Side-chain swaps in an antibody Fv against a Cupriavidus transcriptional regulator

The target is a transcriptional regulator from Cupriavidus, possibly a single domain of it: MMQFMDKFRTYLKSIKPAGVAELAEKVGTSPGQLWQIAGGHRLCREKLAIEIEKATNRAVCVEDLRPDVDWSYLRGSESCD

Starting Fv (chains H: and L:, each numbered sequentially; target residues take no prefix): VH: QVQLQQSGADLVRPGASVKLSCTASGFSIEDNSIHWVKQRPEQGLEWIGRIIPETGETKYAPKFQDKATLTADTSSNTAYLQLSSLTSEDTAVYYCGRGYFIDSWGQGTTLTVSS VL: DIVMTQSQKLMSTSVGDRVSITCKASQIIDDDVAWYQQKPGQSPKPLIYLADNRFTGVPDRFTGSGSGTDFTLTINNVQSDDLADYFCLQFLQMPYTFGAGTKLELK

Structure prediction before any mutation:
């Protein structure tokens, strides 16, 4: 067990501070909050996880941010009638 | 203006317990981890542990596992460090710090343990 | 625990000089290093995160470099206000660990 949120941490490092600032703006948070999440110092809320997946064009997915949530059920289910 | 305001200097006897406080202004501790760091002149800076006030989750350095207890009260925006079974080795300056990178530090609390 | 070694405890310099303060990790920590400045009687002040990124408000004469195990804080055009202790920190894993510090003083 080396690092919490290893994939997200690696992604943020790869896009450098300017890219982190852009992502934060797109998803409606701050660079500091993205780093808190990536370091395991704050929980990524489900809505933000979805926004991050969208903004990163699935370079980071909701399963990477919240592996505890049953995303596979939602991805395979039909619209609720 | 992010600030961490720590409680004042304290003089305590060996064997007692003490609870040091760290109150945030300019940000919410519910949104940030809070770290505690011990400093002695010849020992440098030692990380005690951190708390995630949002969840109450704590992590401690092994040498402080049985010495320190971290708590937080989000309603008062205050984090606490409790030190138990005090000895002269606990005489130090104690800092609180904010966040993953520890990007803001309190002013420090001097604790003196003396008989 | 990851040990952070600052091999130089004391460095003497002159105003206007370029100074390099080093820190070595006991294992690979990629770029999970921060640097702090501390003056007597004061709390640490953040300088650098992730090896080479300045915190907001830090003058650009402070630069960080390195990756893996070997890290350097460079102060260009040293000013009298820069005379302080400098500490590295690794935050790859808990417990977080600090270097013992390097004191920078005037000749």
């Amino acid at each position: 067990m080396m690092q919490f949120m290893d994939k997200f941490r690696t992604y943020l490092k790869s896009i450098k501070p300017a890219g982190v600032a852009e992502l934060a703006e797109k998803v409606g948070t701050s660079p500091g909050q993205l780093w808190q999440i990536a370091g395991g110092h704050r929980l990524c809320r489900e809505k933000l996880a979805i926004e991050i997946e969208k903004a990163t064009n699935r370079a980071v997915c909701v399963e990477d941010l919240r592996p505890d949530v049953d995303w596979s059920y939602l991805r395979g289910s039909e619209s609720c009638d | 203006q992010v600030q961490l305001q720590q409680s004042g200097a304290d003089l305590v006897r060996p064997g007692a317990s003490v609870k040091l406080s760290c109150t945030a202004s300019g940000f919410s501790i519910e949104d940030n981890s809070i770290h505690w760091v011990k400093q002695r002149p010849e020992q440098g800076l030692e990380w005690i542990g951190r708390i995630i006030p949002e969840t109450g989750e704590t992590k401690y350095a092994p040498k402080f596992q049985d010495k320190a207890t971290l708590t937080a009260d989000t309603s008062s925006n205050t984090a606490y460090l409790q030190l138990s079974s005090l000895t002269s080795e606990d005489t130090a300056v104690y800092y609180c710090g904010r966040g993953y990178f520890i990007d803001s530090w309190g002013q420090g609390t001097t604790l003196t343990v003396s008989s | 625990d990851i040990v952070m070694t600052q091999s130089q405890k004391l460095m003497s310099t002159s105003v206007g000089d370029r100074v390099s303060i080093t820190c070595k990790a006991s294992q690979i920590i990629d770029d999970d290093v921060a640097w702090y400045q501390q003056k007597p009687g004061q709390s640490p002040k953040p300088l650098i995160y992730l090896a080479d990124n300045r915190f907001t408000g830090v003058p650009d004469r402070f630069t960080g470099s390195g990756s893996g195990t070997d890290f350097t804080l460079t102060i260009n055009n040293v000013q009298s206000d820069d005379l302080a202790d400098y500490f590295c920190l690794q935050f790859l894993q808990m417990p977080y660990t600090f270097g013992a510090g390097t004191k920078l003083e005037l000749k």

All structures and binding outcomes here are computed predictions, not experimental measurements.

1. Following H:I52K, H:F101Q, L:D30H and L:D32W, the binder is predicted to bind far less tightly than its parent, the starting Fv. In the parent, H:Ile52 rests against His41, H:Phe101 lies on Trp35, and L:Asp32 forms salt bridges with Arg9 and Lys13, while L:Asp30 has no stable partner. The mutant cannot be placed reliably, so lost hydrophobic packing and lost charge pairing are both only suspects.

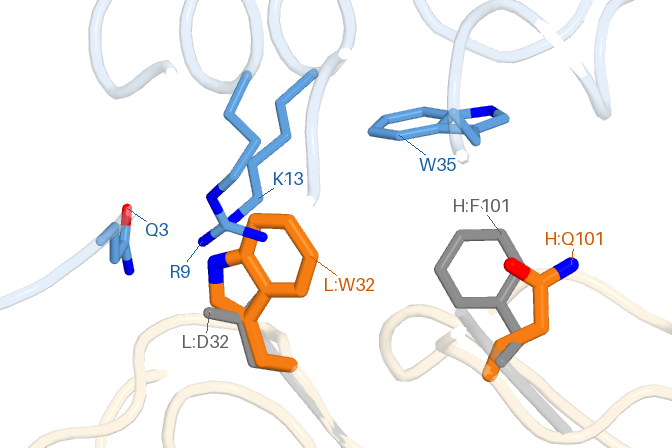
L:D32W and H:F101Q are overlaid on the parent's pose near Arg9, Lys13 and Trp35, with old side chains gray, new ones orange and target residues blue. Only one of the repeated predictions is pictured each time, with dashes for its possible hydrogen bonds; the text counts only contacts that most of the models share.

2. With L:F91W in place, the modelled binder appears to fall far short of the parent. L:Phe91 makes no lasting contact with the target and the mutant has no dependable pose, so contacts don't explain this. Perhaps the larger indole crowds neighboring binder loops.

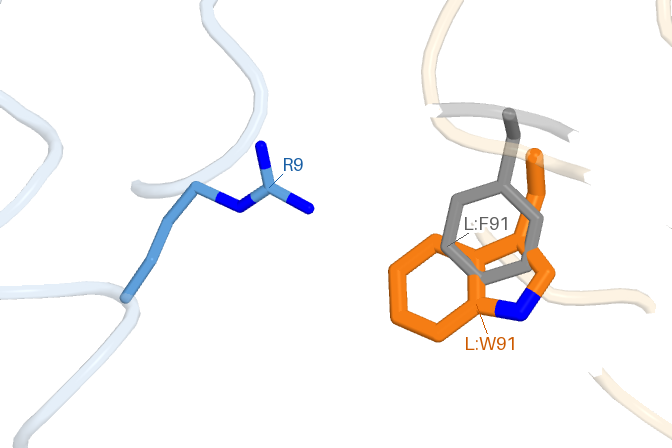
L:F91W is shown with Arg9.

3. If H:D31Q and H:G99T are made, predicted binding is comparable, and the parent stays. H:Gln31 gives up the aspartate's salt bridge to Arg42 but still leans on that residue, and its backbone hydrogen bonding extends from Gln33 to include Gln36. H:Thr99 packs against Gln36, which the glycine only grazes. A backbone hydrogen bond to Gln36 also passes from H:Tyr100 to H:Ser33. The gains and losses may simply cancel.

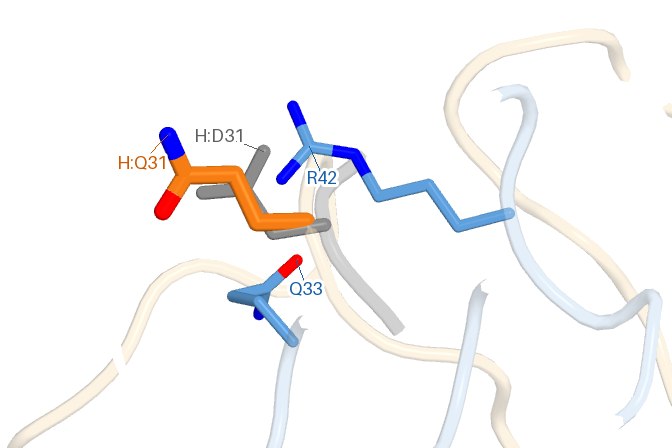
H:D31Q is shown with Gln33 and Arg42.

4. Following H:D31T and H:S33Q, the binder is expected to hold the target far less tightly. No trustworthy pose emerges. Threonine cannot replace H:Asp31's salt bridge to Arg42, but mutant 3 tolerates losing that bridge. Suspicion therefore leans toward H:Ser33, which hydrogen-bonds to His41 and sits against it, possibly leaving no room for glutamine.

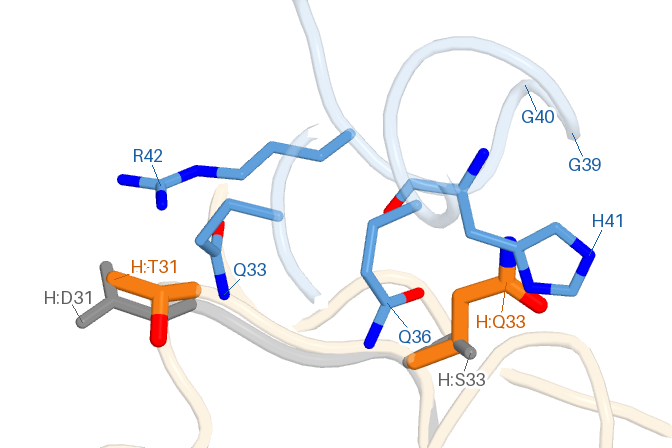
H:D31T and H:S33Q are overlaid on the parent's pose near Gln33, Gln36, His41 and Arg42.

5. With H:E30T, H:T58A, L:N53D and L:F91Y in place, the binder is predicted to underperform the parent badly. H:Thr30 gains a backbone hydrogen bond to Gln33, L:Asp53 trades the asparagine's contact with Pro17 for a salt bridge to Lys16, and L:Tyr91 brushes H:Ser33's partner, His41. Position H:58 stays out of contact. However, the pose moves, and H:Asp31 leaves Gln33 and Arg42 for Ser30. The new contacts apparently fail to pay for that rearrangement.

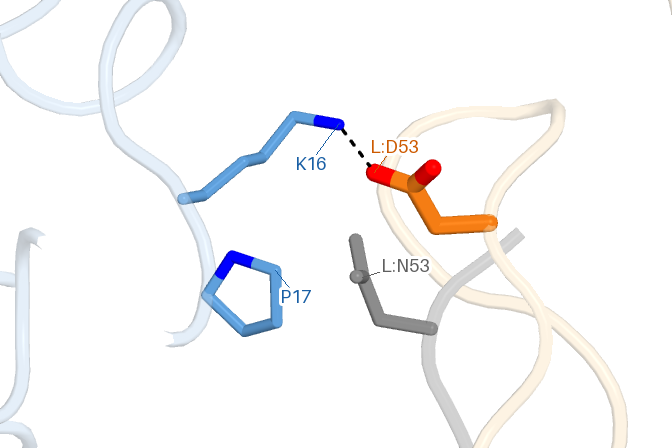
L:N53D is shown with Lys16 and Pro17.

6. If H:E54K and L:Y49F are made, computed binding is far poorer. H:Glu54 pairs with Arg45 in the parent, whereas the framework residue L:Tyr49 hardly reaches Pro17. A lysine facing an arginine should be repelled, making the charge reversal the likelier cause, though there is no reliable mutant pose to check.

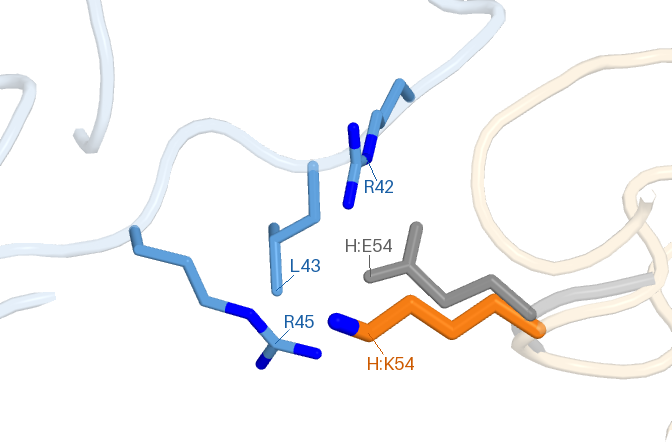
H:E54K is overlaid on the parent's pose near Arg42, Leu43 and Arg45.

7. Following H:N32L, L:D30W, L:F91D and L:L92Y, the binder is predicted to bind much more weakly. Leucine lacks the amide of H:Asn32, which hydrogen-bonds to Gln36. Of the original light-chain residues, only L:Leu92 even skims the target, at Arg9. The mutant's placement is uncertain, and no single swap can be blamed.

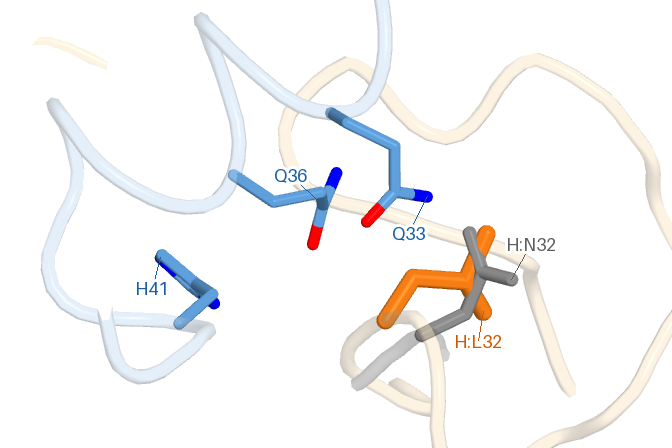
H:N32L is shown with Gln33, Gln36 and His41.

8. With H:N32Y in place, the modelled binder appears to outbind the parent, and it becomes the new parent. The asparagine's hydrogen bond to Gln36 gives way to tyrosine packing on the same residue, and neighboring H:Asp31 now also presses against Gln33. This lone swap earns the credit. A broad ring plausibly covers this helical surface better than a small amide.

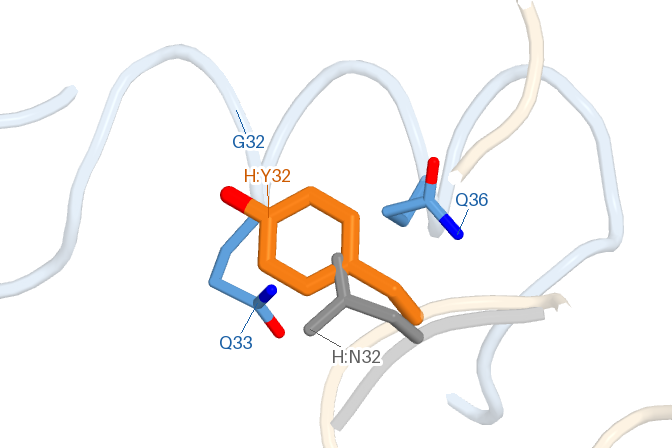
H:N32Y is shown with Gly32, Gln33 and Gln36.

9. If H:D31E and L:N53W are made, binding is expected to be better, and both carry forward. Where L:Asn53 meets only Pro17, L:Trp53 spreads across Lys13, Lys16, Pro17, Val20 and Trp35. H:Glu31 keeps the backbone hydrogen bond to Gln33 and the packing on Arg42, but loses the salt bridge and the packing on Gln33. H:Tyr100 switches from lying against Arg9 to hydrogen-bonding with it. Lysine stems, proline, valine and tryptophan offer a nonpolar patch that should suit an indole, although neither swap is tested alone.

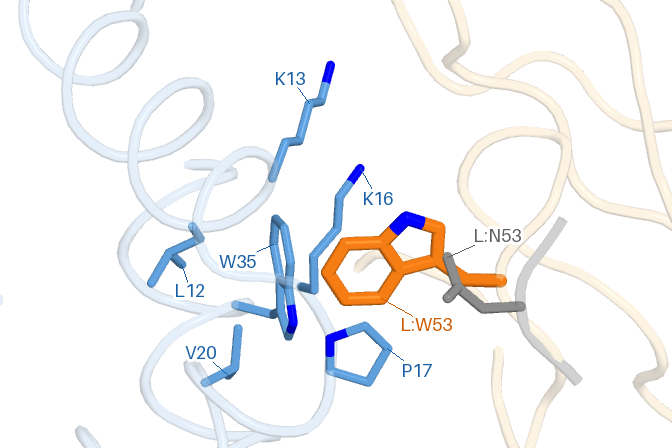
L:N53W is shown with Lys13, Lys16, Pro17, Val20 and Trp35.

10. Following H:E31Q and H:Y100S, the binder is predicted to bind far less tightly. It finds no convincing pose. In the parent, H:Tyr100 contacts Trp35, Gly39 and His41, hydrogen-bonds to Arg9 and makes a backbone hydrogen bond with Gln36. Serine could span little of that. Since mutant 3 accommodates H:Gln31 beside Gln33 and Arg42, the missing ring is the more probable cause.

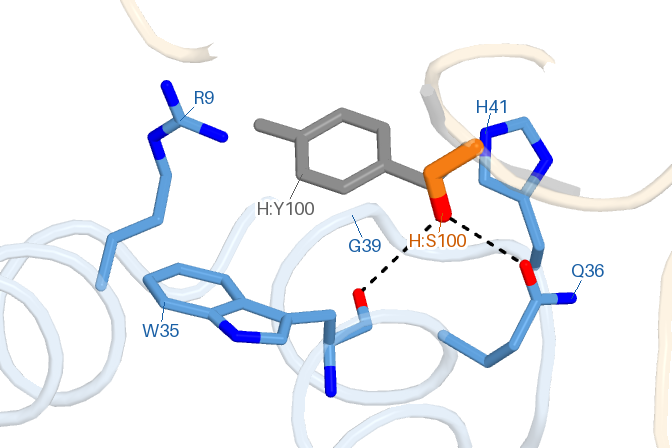
H:Y100S is shown with Arg9, Trp35, Gln36, Gly39 and His41.

11. With H:E30I, H:R50Y, L:L50I and L:Y96R in place, the binder is computed to outbind the parent, and all four swaps are kept. His41 changes partners: H:Tyr50 packs against it where the arginine only grazes it, while L:Arg96 loses the tyrosine's hydrogen bond and scarcely reaches it. L:Ile50 covers Lys13 and Trp35 as the leucine does, H:30 remains marginal beside Arg42, and H:Tyr100 comes off Trp35. Packing on His41 may help, but the contributions can't be separated.

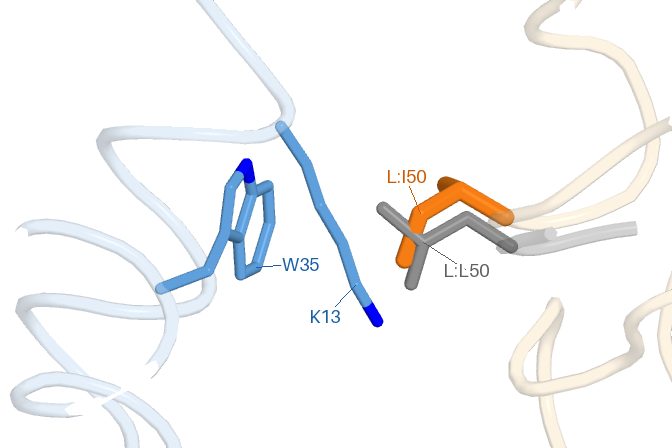
L:L50I is shown with Lys13 and Trp35.

12. If H:E31H and H:F101L are made, modelled binding is comparable, so neither is adopted. H:His31 retains the backbone hydrogen bond to Gln33 and adds packing on Arg42, and H:Leu101 takes over the phenylalanine's contact with Trp35. Elsewhere, H:Tyr100 settles against Trp35 and Gln36, L:Asp30 pairs with Lys13, and H:Ser33 loses its hydrogen bond to Gln36. Added contacts need not improve a prediction.

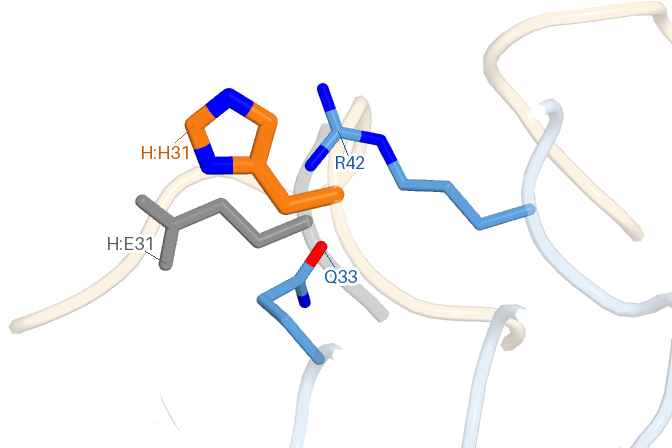
H:E31H is shown with Gln33 and Arg42.

13. Following H:E31Y, H:Y32F, H:Y50L and L:F91Y, the binder is expected to bind about as tightly as the parent, which stays. H:Tyr31 keeps the Gln33 backbone bond and rests on Arg42. H:Phe32 holds Gln36 but not Gly32, suggesting that the ring matters more than the hydroxyl. H:Leu50 largely lets go of His41, and L:Tyr91 loses a faint contact with Arg9. Its tolerance here suggests that it does not explain mutant 5 by itself.

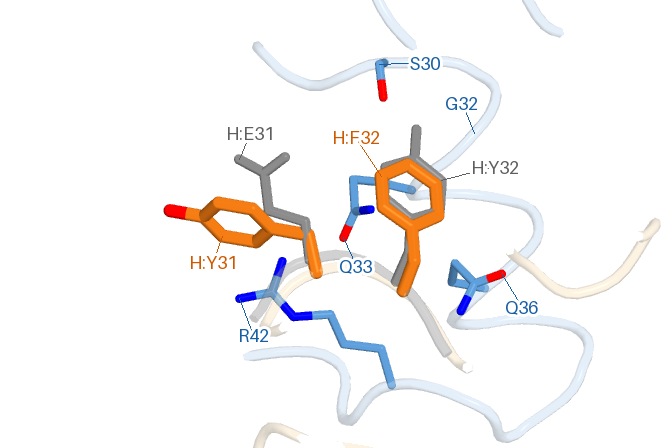
H:E31Y and H:Y32F are shown with Gly32, Gln33, Gln36 and Arg42.

14. With H:S33A, H:E54Y, H:G99L and L:F91M in place, the binder is predicted to trail the parent by a wide margin. The swaps remove the hydroxyl of H:Ser33, which hydrogen-bonds to Gln36 and His41, and the charge of H:Glu54, which now bridges Arg42 and Arg45. They also add bulk at H:99 beside Gln36 and remove the L:91 ring near Arg9. Without a credible pose, any of these could be responsible.

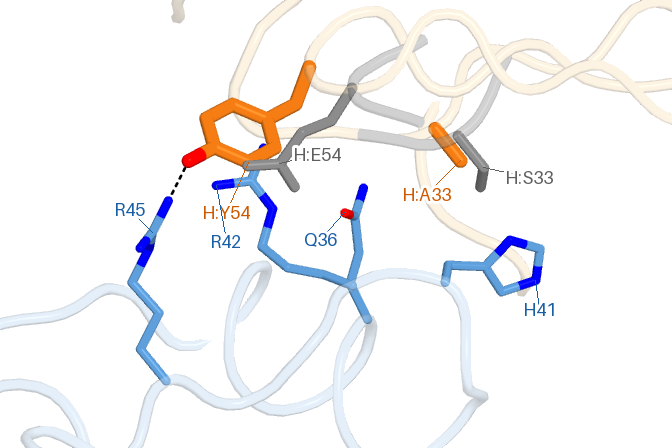
H:E54Y and H:S33A are shown with Gln36, His41, Arg42 and Arg45.

15. If L:D31Y and L:W53A are made, predicted binding is far poorer. L:Ala53 keeps none of the tryptophan's contacts, and L:Tyr31 exchanges the aspartate's packing and salt bridge with Lys13 for a glancing touch on Lys16. The binder shifts, also breaking the L:Asp32 bridge to Lys13 and the H:Ser33 bond to Gln36. Together, the two original residues seem to anchor the light chain.

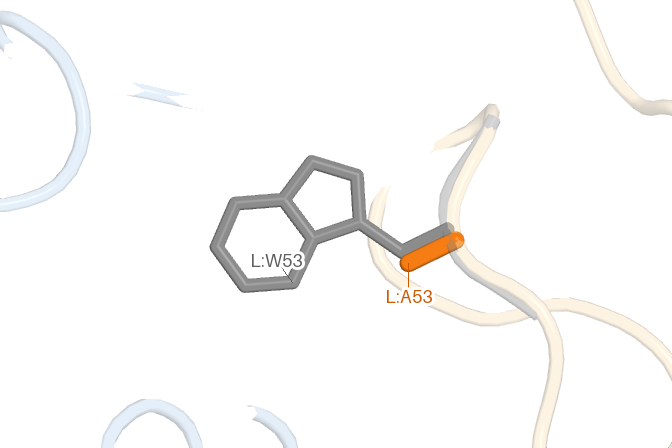
L:W53A is shown with the parent overlaid on the mutant's pose and no target residue near enough to draw.

16. Following H:Y32V and H:Y50K, the binder is computed to bind less tightly. H:Val32 still meets Gln36 but no longer reaches Gly32. H:Lys50 keeps the packing on His41 and adds a hydrogen bond to it, and H:Tyr100 regains Trp35. Reduced coverage at H:32 or extra positive charge near a basic surface could account for the drop.

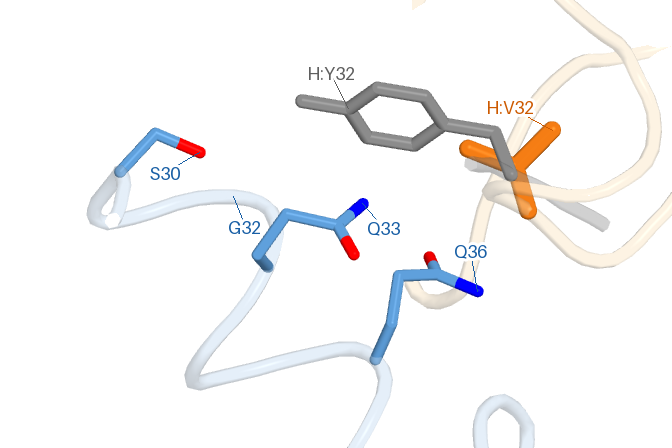
H:Y32V is shown with Ser30, Gly32, Gln33 and Gln36.

17. With H:G99A, L:D32F, L:W53Y and L:R96Q in place, the modelled binder appears far weaker than the parent. Its pose is unresolved. Phenylalanine cannot form L:Asp32's salt bridges to Arg9 and Lys13, and tyrosine offers the Pro17 patch less surface than tryptophan. H:Gly99 and L:Arg96 only skim Gln36 and His41, respectively, so they are less obvious suspects.

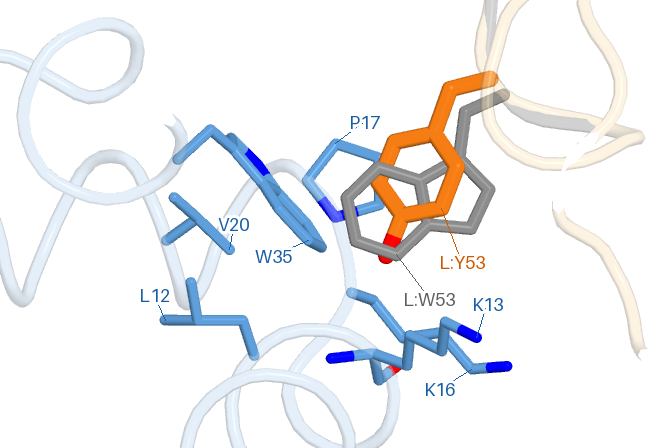
L:W53Y is overlaid on the parent's pose near Lys13, Lys16, Pro17, Val20 and Trp35.

The best design overall is mutant 11, predicted to bind far better than the starting Fv, with a confidently modelled interface. It carries H:E30I, H:D31E, H:N32Y, H:R50Y, L:L50I, L:N53W and L:Y96R.

Final sequence: VH: QVQLQQSGADLVRPGASVKLSCTASGFSIIEYSIHWVKQRPEQGLEWIGYIIPETGETKYAPKFQDKATLTADTSSNTAYLQLSSLTSEDTAVYYCGRGYFIDSWGQGTTLTVSS VL: DIVMTQSQKLMSTSVGDRVSITCKASQIIDDDVAWYQQKPGQSPKPLIYIADWRFTGVPDRFTGSGSGTDFTLTINNVQSDDLADYFCLQFLQMPRTFGAGTKLELK

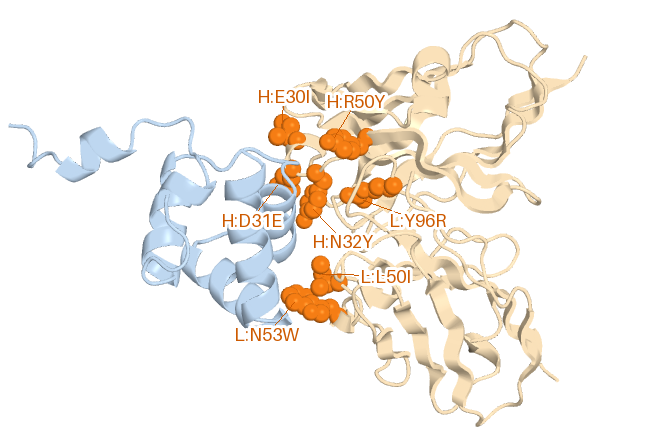
The whole final complex is shown with the target pale blue, the binder pale orange and side chains that differ from the start as orange spheres.

For this target, the predictions favor aromatic packing flanked by acidic residues. The clearest case is a ring at H:32 against Gln36. Combined swaps also support tryptophan at L:53 on the patch around Pro17, Val20 and Trp35, and tyrosine at H:100 between Arg9 and His41. The favored acids are H:Glu54 facing Arg42 and Arg45, L:Asp31 facing Lys13, and L:Asp32 facing Arg9 and Lys13.

Around His41, the preferred model uses small, polar H:Ser33 with packing from H:Tyr50 and H:Ile52, while nonpolar side chains at H:101 and L:50 cover Trp35. H:31 accepts varied side chains, probably because its bond to Gln33 involves the backbone. The predictions argue against tryptophan at L:91 and, with less certainty about each individual swap, against replacing those three acids, altering H:Ser33, or putting small residues at H:32, H:100 or L:53.